# Substitutions in a nanobody against a Cytophagales carboxypeptidase regulatory-like domain

A tyrosine stood out on the strands of this target, offering both an aromatic ring and a hydroxyl. Around it lay an arginine, several threonines and some small hydrophobic residues, with a proline and acidic side chains in the neighbouring loops. The target was a carboxypeptidase regulatory-like domain-containing protein from Cytophagales, possibly just one domain of it, and the binder was a 117-residue nanobody (VHH).

Target sequence: MNTNPSVITGSVCTADKQPVAEARVYFVAGPVALPDITTLTDSAGKFSLSAPVDGTYQIGCTVDGFEPATASVAITKGENAQLEISLKR

Starting nanobody: QVQLQESGGGLVEAGGSLRLSCLGSGLTSRFDFVGWFRQAPGKEREFVASIVTRGGSANYADSVKGRFTISRDNAKNTVYLQMSSLKPEDTAVYYCAGINKFSPRVWGQGTQVTVSS

In silico complex, binder last:
């Protein structure tokens, strides 16, 4: 079986749905040890992370001026997943 | 050296309660999140709960929702995990971790929780 990692994609927005660029997105927890790597949201607030195995991942998001946030996402059957993160000031 | 110290573990009967503490110099000022993780024998370390160090947001693993509550006392540089309705499956070494976007996470040495049936 091909073991390509699944992709977690998503967006980071404010509560009023304005995209947040340059937010730092990273793994807080997951089913295996994960690298301490941070990705940045683009100008549309989008990001992606590679999920090497099935399981539940906790994703953290931090940007100056906002409370840090986390969200959960599950990867099943090697499928990609999408995640929405809403930040509060 | 280890900058975080867990306490409050012990032996408890199923259905019982325990409160874990995580104490650290600068715990709430140096980290964006403080989290509790656990590792049972022969298993990978798994997420239990986290709390932001600023604001009121907390997040929980599905297996503990409704039974565990994470809280913080910034004046005491302490984060707590209140565990209730404990099950034998909750038996593990519990670790706290300080999490910051700029540095590797910082772990405590762990505290053993054992839930007997």

All structures and outcomes here were computed, and none was checked by experiment. Numbering runs sequentially along each chain and follows no antibody scheme. Each trial was made on the best design so far, called the template, and compared with it. The starting nanobody could not be placed on the target with confidence.

## Trial 1: V to I at position 52

Introducing V to I at position 52, in CDR2, gave essentially no shift in predicted binding. Where valine had no reliable placement, isoleucine was modelled against target P68. Its extra carbon suited a nonpolar proline ring, but the contact brought no overall gain, and the template stayed as it was.

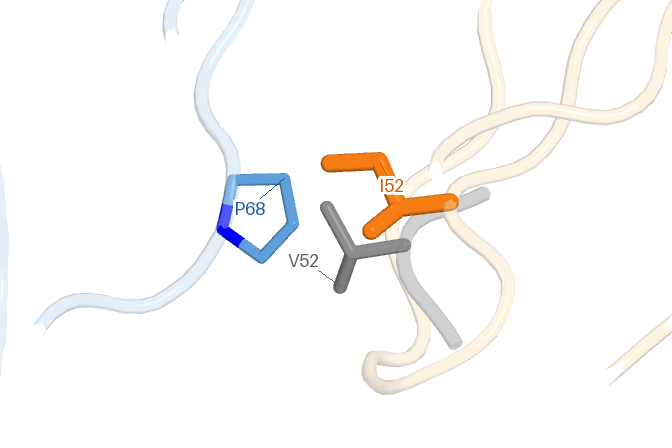
V to I at position 52 beside target P68, with the old side chain in gray, the new one in orange and target residues in blue. In every panel, a dashed line is a polar contact in that particular model; the description keeps to bonds found in a majority of the models.

## Trial 2: T to V at position 53

T to V at position 53, also in CDR2, appeared to have no real effect on predicted binding. The substitution exchanged a hydroxyl for a methyl while keeping the branched shape. Neither version had a dependable pose, so there were no contacts to compare, and threonine stayed.

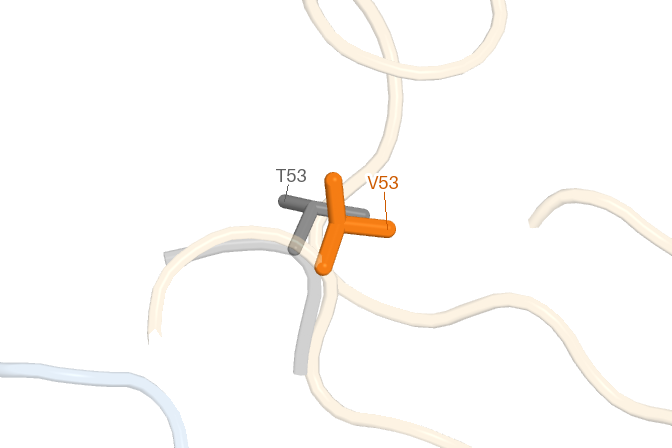
T to V at position 53, with no target residue close enough to be drawn.

## Trial 3: R to V at position 54

With R to V at position 54, predicted binding came out about equal to the template's. A long, positive CDR2 side chain became a short, nonpolar one, and the nanobody still found no settled place on the target. Arginine remained, although a tie between two undocked designs said little about its value.

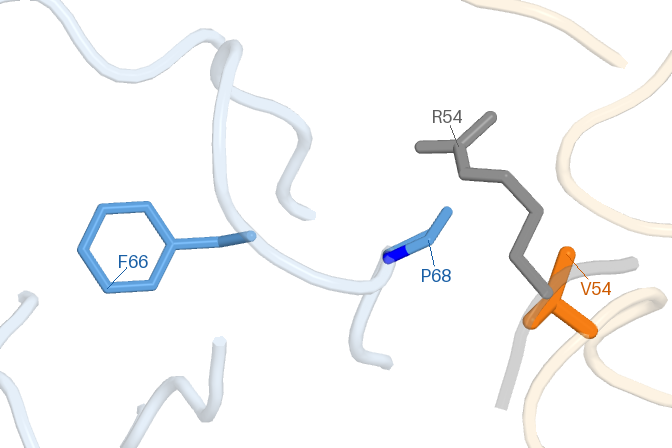
R to V at position 54, with target F66 and P68.

## Trial 4: K to W at position 101 and F to Q at position 102

In the modelled complex, K to W at position 101 together with F to Q at position 102 was a strongly affinity-enhancing change. The nanobody now had a defined pose. In CDR3, W101 lay against target R24, Y26, T38 and T62, and its backbone formed a hydrogen bond to T38. Binder Q102 made no lasting contact with the target.

An indole can cover an aromatic ring, threonine methyl groups and the flat face of an arginine, whereas lysine would bring a like charge toward target R24. That made tryptophan the likelier source of the gain, but this trial could not separate the substitutions. Both went into the new template.

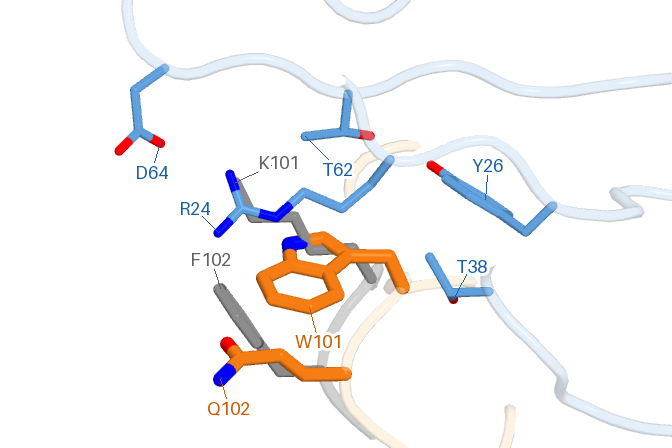
K to W at position 101 and F to Q at position 102, with target R24, Y26, T38, T62 and D64.

## Trial 5: D to N at position 32

Introducing D to N at position 32, in CDR1, brought a decline in predicted binding. Aspartate had hydrogen-bonded to target Y26 and T62 and rested against T62 and P68. Asparagine held on to Y26 and P68 but lost T62. The two side chains are nearly the same size, so the likely difference was that a carboxylate accepts hydrogen bonds from hydroxyls better than an amide does. The template kept D32.

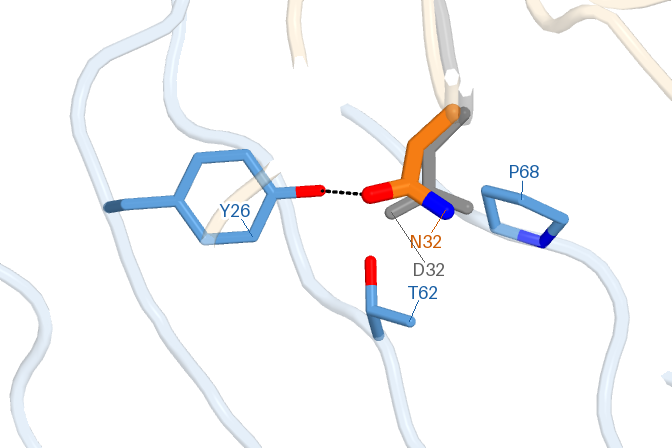
D to N at position 32, with target Y26, T62 and P68.

## Trial 6: W to T at position 101

W to T at position 101 appeared to impair binding in the prediction. Of the target residues that tryptophan had covered, threonine reached only Y26, giving up R24, T62 and T38, including the backbone hydrogen bond. A new hydrogen bond from binder N59 to target T70 did not compensate. Threonine was probably too small to span this patch, and W101 stayed.

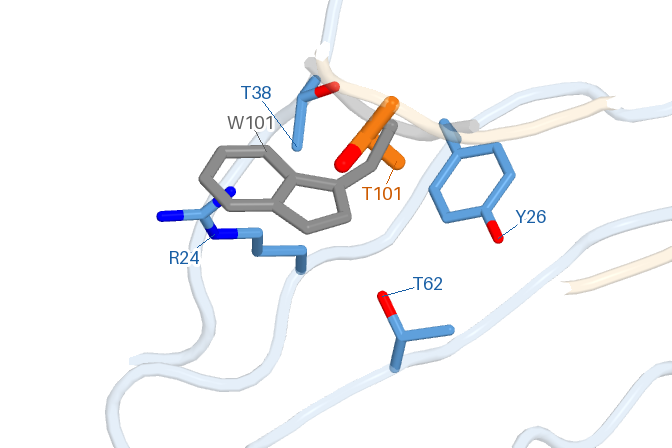
W to T at position 101, with target R24, Y26, T38 and T62.

## Trial 7: S to D at position 50

With S to D at position 50, in CDR2, predicted binding came out far weaker than for the template. Serine had only grazed target V28, yet with aspartate the nanobody lost its reliable pose altogether. A plausible reading was that a charge beside a hydrophobic valine would shed water and get little in return. The substitution was dropped.

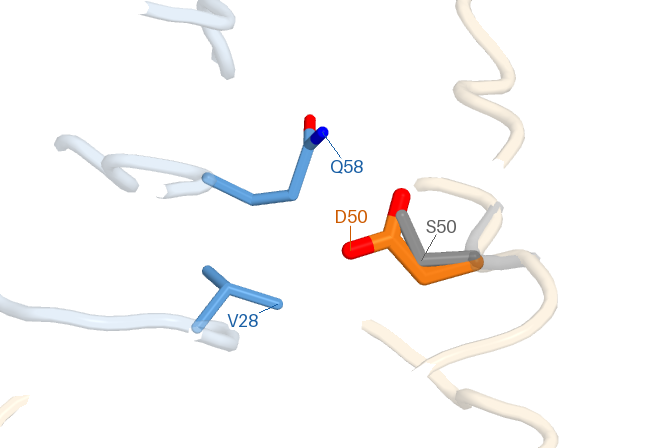
S to D at position 50, with the variant laid onto the earlier design's pose and target V28 and Q58 drawn.

## Trial 8: S to G at position 50

For the modelled complex, S to G at position 50 was an affinity-reducing change. Serine's light touch on target V28 disappeared, and glycine made no persistent contact. So small a loss hardly explained the result, although glycine may also have loosened the binder's own backbone. Serine was retained.

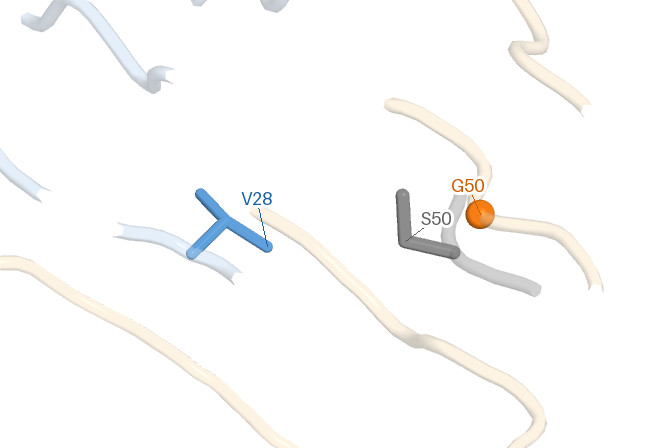
S to G at position 50, with target V28.

## Trial 9: W to E at position 101

Introducing W to E at position 101 led to a decline in predicted binding. Glutamate formed a salt bridge with target R24, lay against R24 and Y26, and preserved the backbone hydrogen bond to T38. However, it lost tryptophan's packing against T38 and T62. Elsewhere, binder D32 lost its hydrogen bond to target T62, and binder R105 lost its salt bridge with target D36.

A complementary charge seemed to be worth less here than a broad ring, which may also have steadied the neighbouring contacts. The template was unchanged.

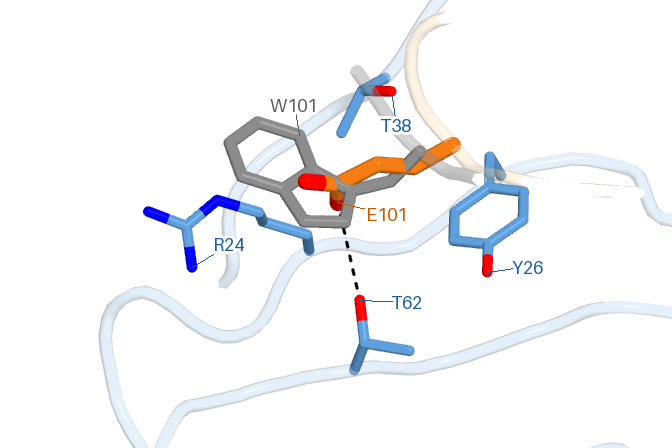
W to E at position 101, with target R24, Y26, T38 and T62.

## Trial 10: R to E at position 54

R to E at position 54 appeared to weaken the computed binding. Arginine had leaned on target P68, while glutamate only brushed target E67, a residue of like charge. Binder N59 gained a hydrogen bond to target T70, but the salt bridge between binder R105 and target D36 was lost. Poorer packing and repulsion from the acidic loop could both have contributed, and R54 stayed.

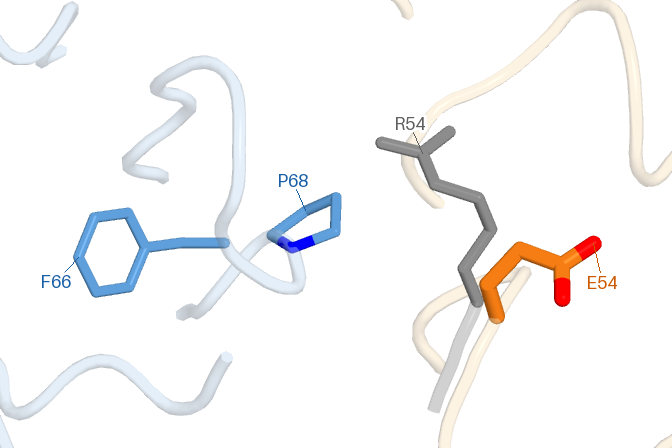
R to E at position 54, with target F66 and P68.

## Trial 11: V to I at position 52

With V to I at position 52, predicted binding came out stronger than for the template. Both side chains sat against target P68, and the listed contacts changed only elsewhere. Binder S50 gained a hydrogen bond to target Q58, while binder F33 left target P68 and binder F47 left target Q58.

The slightly larger side chain may have reseated the nanobody in a better fit. The same substitution had been neutral in trial 1, which suggested that it paid off only once the rest of the interface was in place. I52 joined the template.

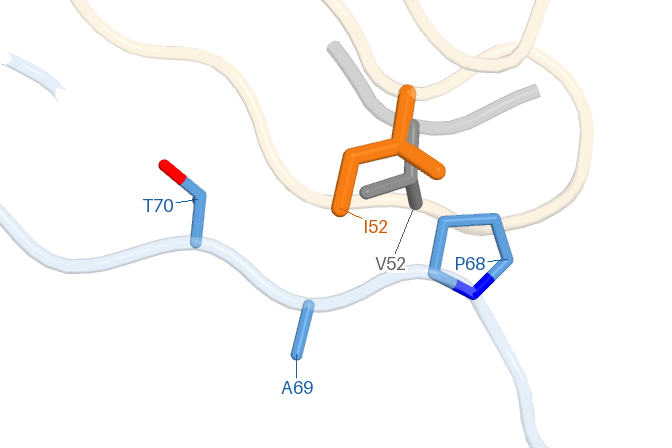
V to I at position 52, with target P68, A69 and T70.

## Trial 12: R to P at position 54

In the predicted complex, R to P at position 54 was a strongly affinity-reducing change. Arginine had been only skimming target E67 and P68 in this template, and proline actually made firmer contact with P68. Farther away, though, binder F37 lost target A29 and binder I99 lost target Y26. Proline restricts the backbone, so it may have reshaped CDR2 and tilted the nanobody off the strands. It was not carried forward.

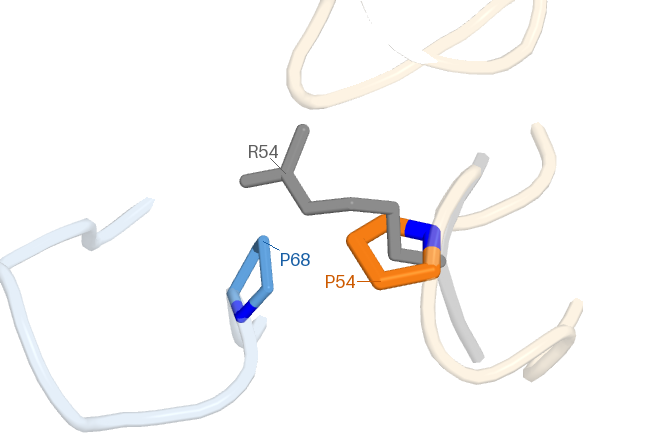
R to P at position 54, with target P68.

## Trial 13: D to F at position 32

Introducing D to F at position 32 produced a steep decline in predicted binding. Aspartate had been hydrogen-bonded to target Y26 and T62 and in contact with P68, whereas the phenylalanine variant could not be docked with confidence. The ring offered nothing to those hydroxyls and was probably too bulky. Together with the asparagine result, this pointed to a need for a compact hydrogen-bond acceptor, and D32 remained.

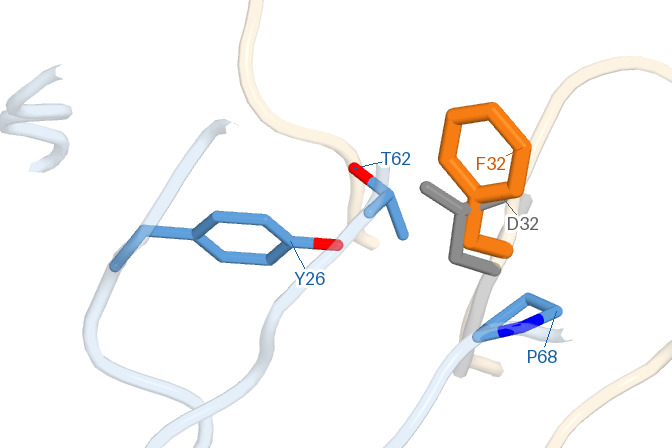
D to F at position 32, with target Y26, T62 and P68.

## Trial 14: S to Y at position 50

S to Y at position 50 appeared to impair the modelled binding. Serine had simply hydrogen-bonded to target Q58. Tyrosine bonded to Q58 and T70 and pressed against V28, Q58 and T70, while binder R54 settled onto target E67. In exchange, binder F37, N59 and W101 lost their packing against target A29, Q58 and T38, respectively.

The large ring may have acted as a wedge, gaining local contacts at the expense of the wider fit. Serine stayed, having also outperformed both aspartate and glycine.

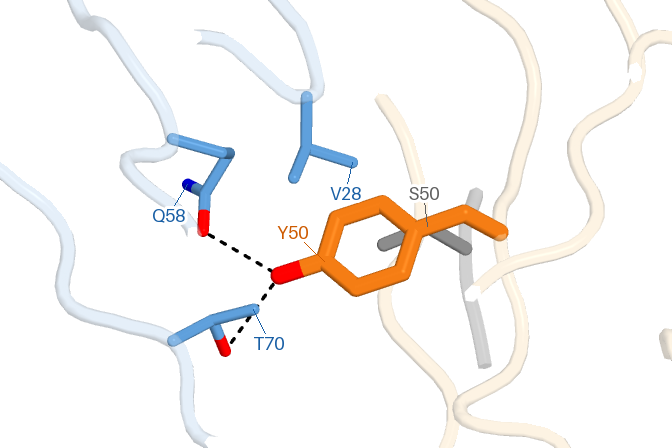
S to Y at position 50, with target V28, Q58 and T70.

## Trial 15: G to S at position 55

With G to S at position 55, in CDR2, predicted binding came out stronger than for the template. Glycine had no consistent contact, and serine made only a glancing one with target E67. That was too little to account for the gain, though replacing glycine could have made the loop less flexible. S55 entered the template.

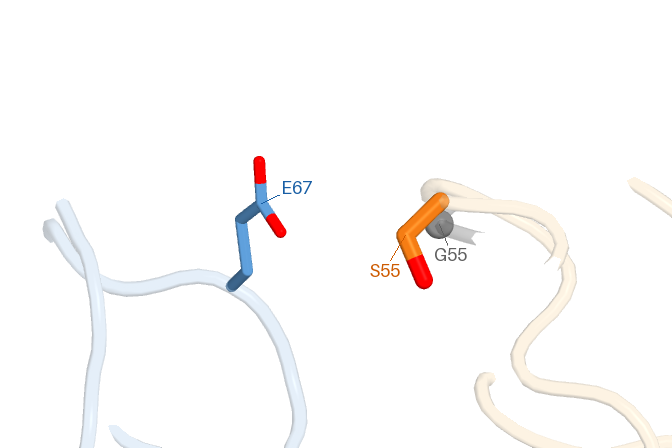
G to S at position 55, with target E67.

## Trial 16: I to F at position 52 and P to K at position 104

For the computed complex, I to F at position 52 combined with P to K at position 104 was a sharply affinity-reducing change. Binder I52 had rested on target P68, and binder P104, in CDR3, on target D36. After the substitutions, no credible pose remained.

Phenylalanine may have crowded the P68 loop, or losing proline may have relaxed CDR3 despite lysine's favorable charge for D36. Neither substitution was tried alone, so the blame could not be assigned. Both were discarded.

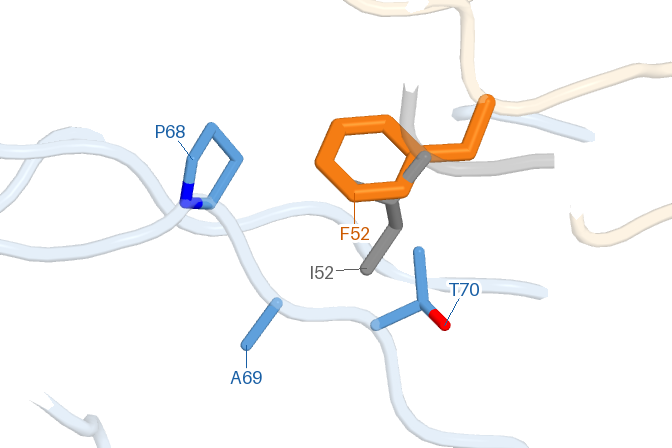
I to F at position 52, with target P68, A69 and T70.

## Trial 17: W to K at position 101

Introducing W to K at position 101 caused a large decline in predicted binding. Tryptophan's coverage of target R24, Y26, T38 and T62 gave way to a complex with no trustworthy placement. Like threonine and glutamate, lysine lacked a broad ring, and it probably also repelled target R24. Since binder Q102 was still present, this isolated position 101 and supported tryptophan as the source of the gain in trial 4. W101 was kept.

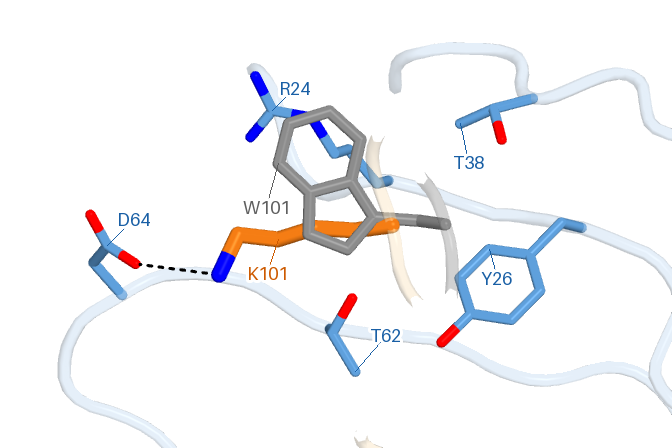
W to K at position 101, with target R24, Y26, T38, T62 and D64.

## Trial 18: Q to F at position 102

Q to F at position 102 appeared to improve predicted binding. Neither residue kept up any contact with the target, so the interface did not explain the result. Phenylalanine may have supported the shape of CDR3 from within the binder. This restored the starting residue, suggesting that glutamine had been a passenger in trial 4, and the variant became the template.

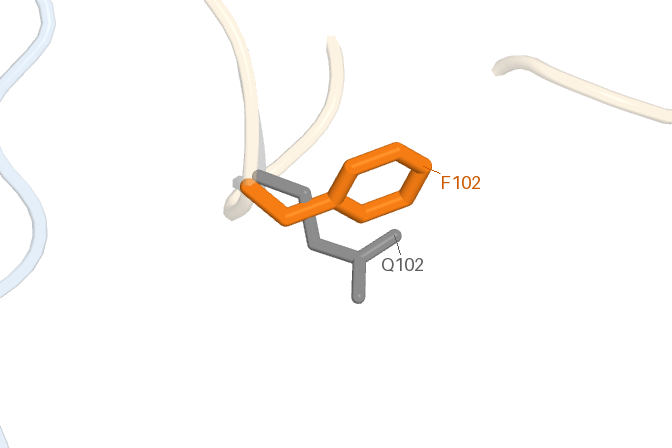
Q to F at position 102, with no target residue close enough to be drawn.

## The resulting design

The best design overall was the one from trial 18. It differed from the start by V to I at position 52, G to S at position 55 and K to W at position 101. Its predicted binding was far stronger than the starting nanobody's, and its interface was modelled with confidence.

Final nanobody: QVQLQESGGGLVEAGGSLRLSCLGSGLTSRFDFVGWFRQAPGKEREFVASIITRSGSANYADSVKGRFTISRDNAKNTVYLQMSSLKPEDTAVYYCAGINWFSPRVWGQGTQVTVSS

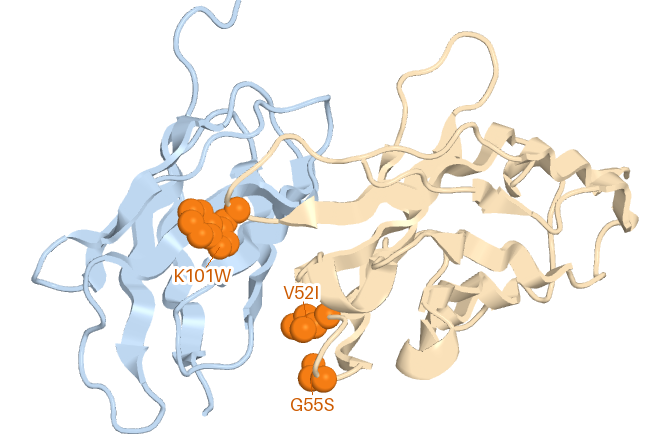
The whole final complex, with the target in pale blue, the binder in pale orange and the side chains that differ from the start as orange spheres.

## What this target wants from a binder

Above all, the predictions favored a broad aromatic side chain at binder position 101, where tryptophan covered target R24, Y26 and T62 and bonded through its backbone to T38. Next to that patch they favored a small carboxylate at binder position 32, hydrogen-bonded to target T62.

In CDR2, the preferred residues were a small, neutral serine at position 50 for target Q58, an aliphatic isoleucine at 52 for target P68 and A69, and arginine at 54 along target E67 and P68. Serine at binder position 55 and phenylalanine at 102 were also favored, for reasons the contacts left unclear.

The rest of the modelled interface came from positions that were never varied. Binder F33 and I99 covered target Y26 and V28, framework F37 and F47 met target A29, and binder N59 lay against target Q58. Binder R105 formed a salt bridge with target D36 and hydrogen bonds to the backbone of target F27 and V28.

The predictions argued against small or charged residues at binder position 101, an amide or a bulky ring at 32, glycine, charge or bulk at 50, and glutamate or proline at 54. They also disfavored phenylalanine at 52 combined with lysine at 104. Throughout, a new local contact was a poor trade when it cost contacts across the rest of the interface.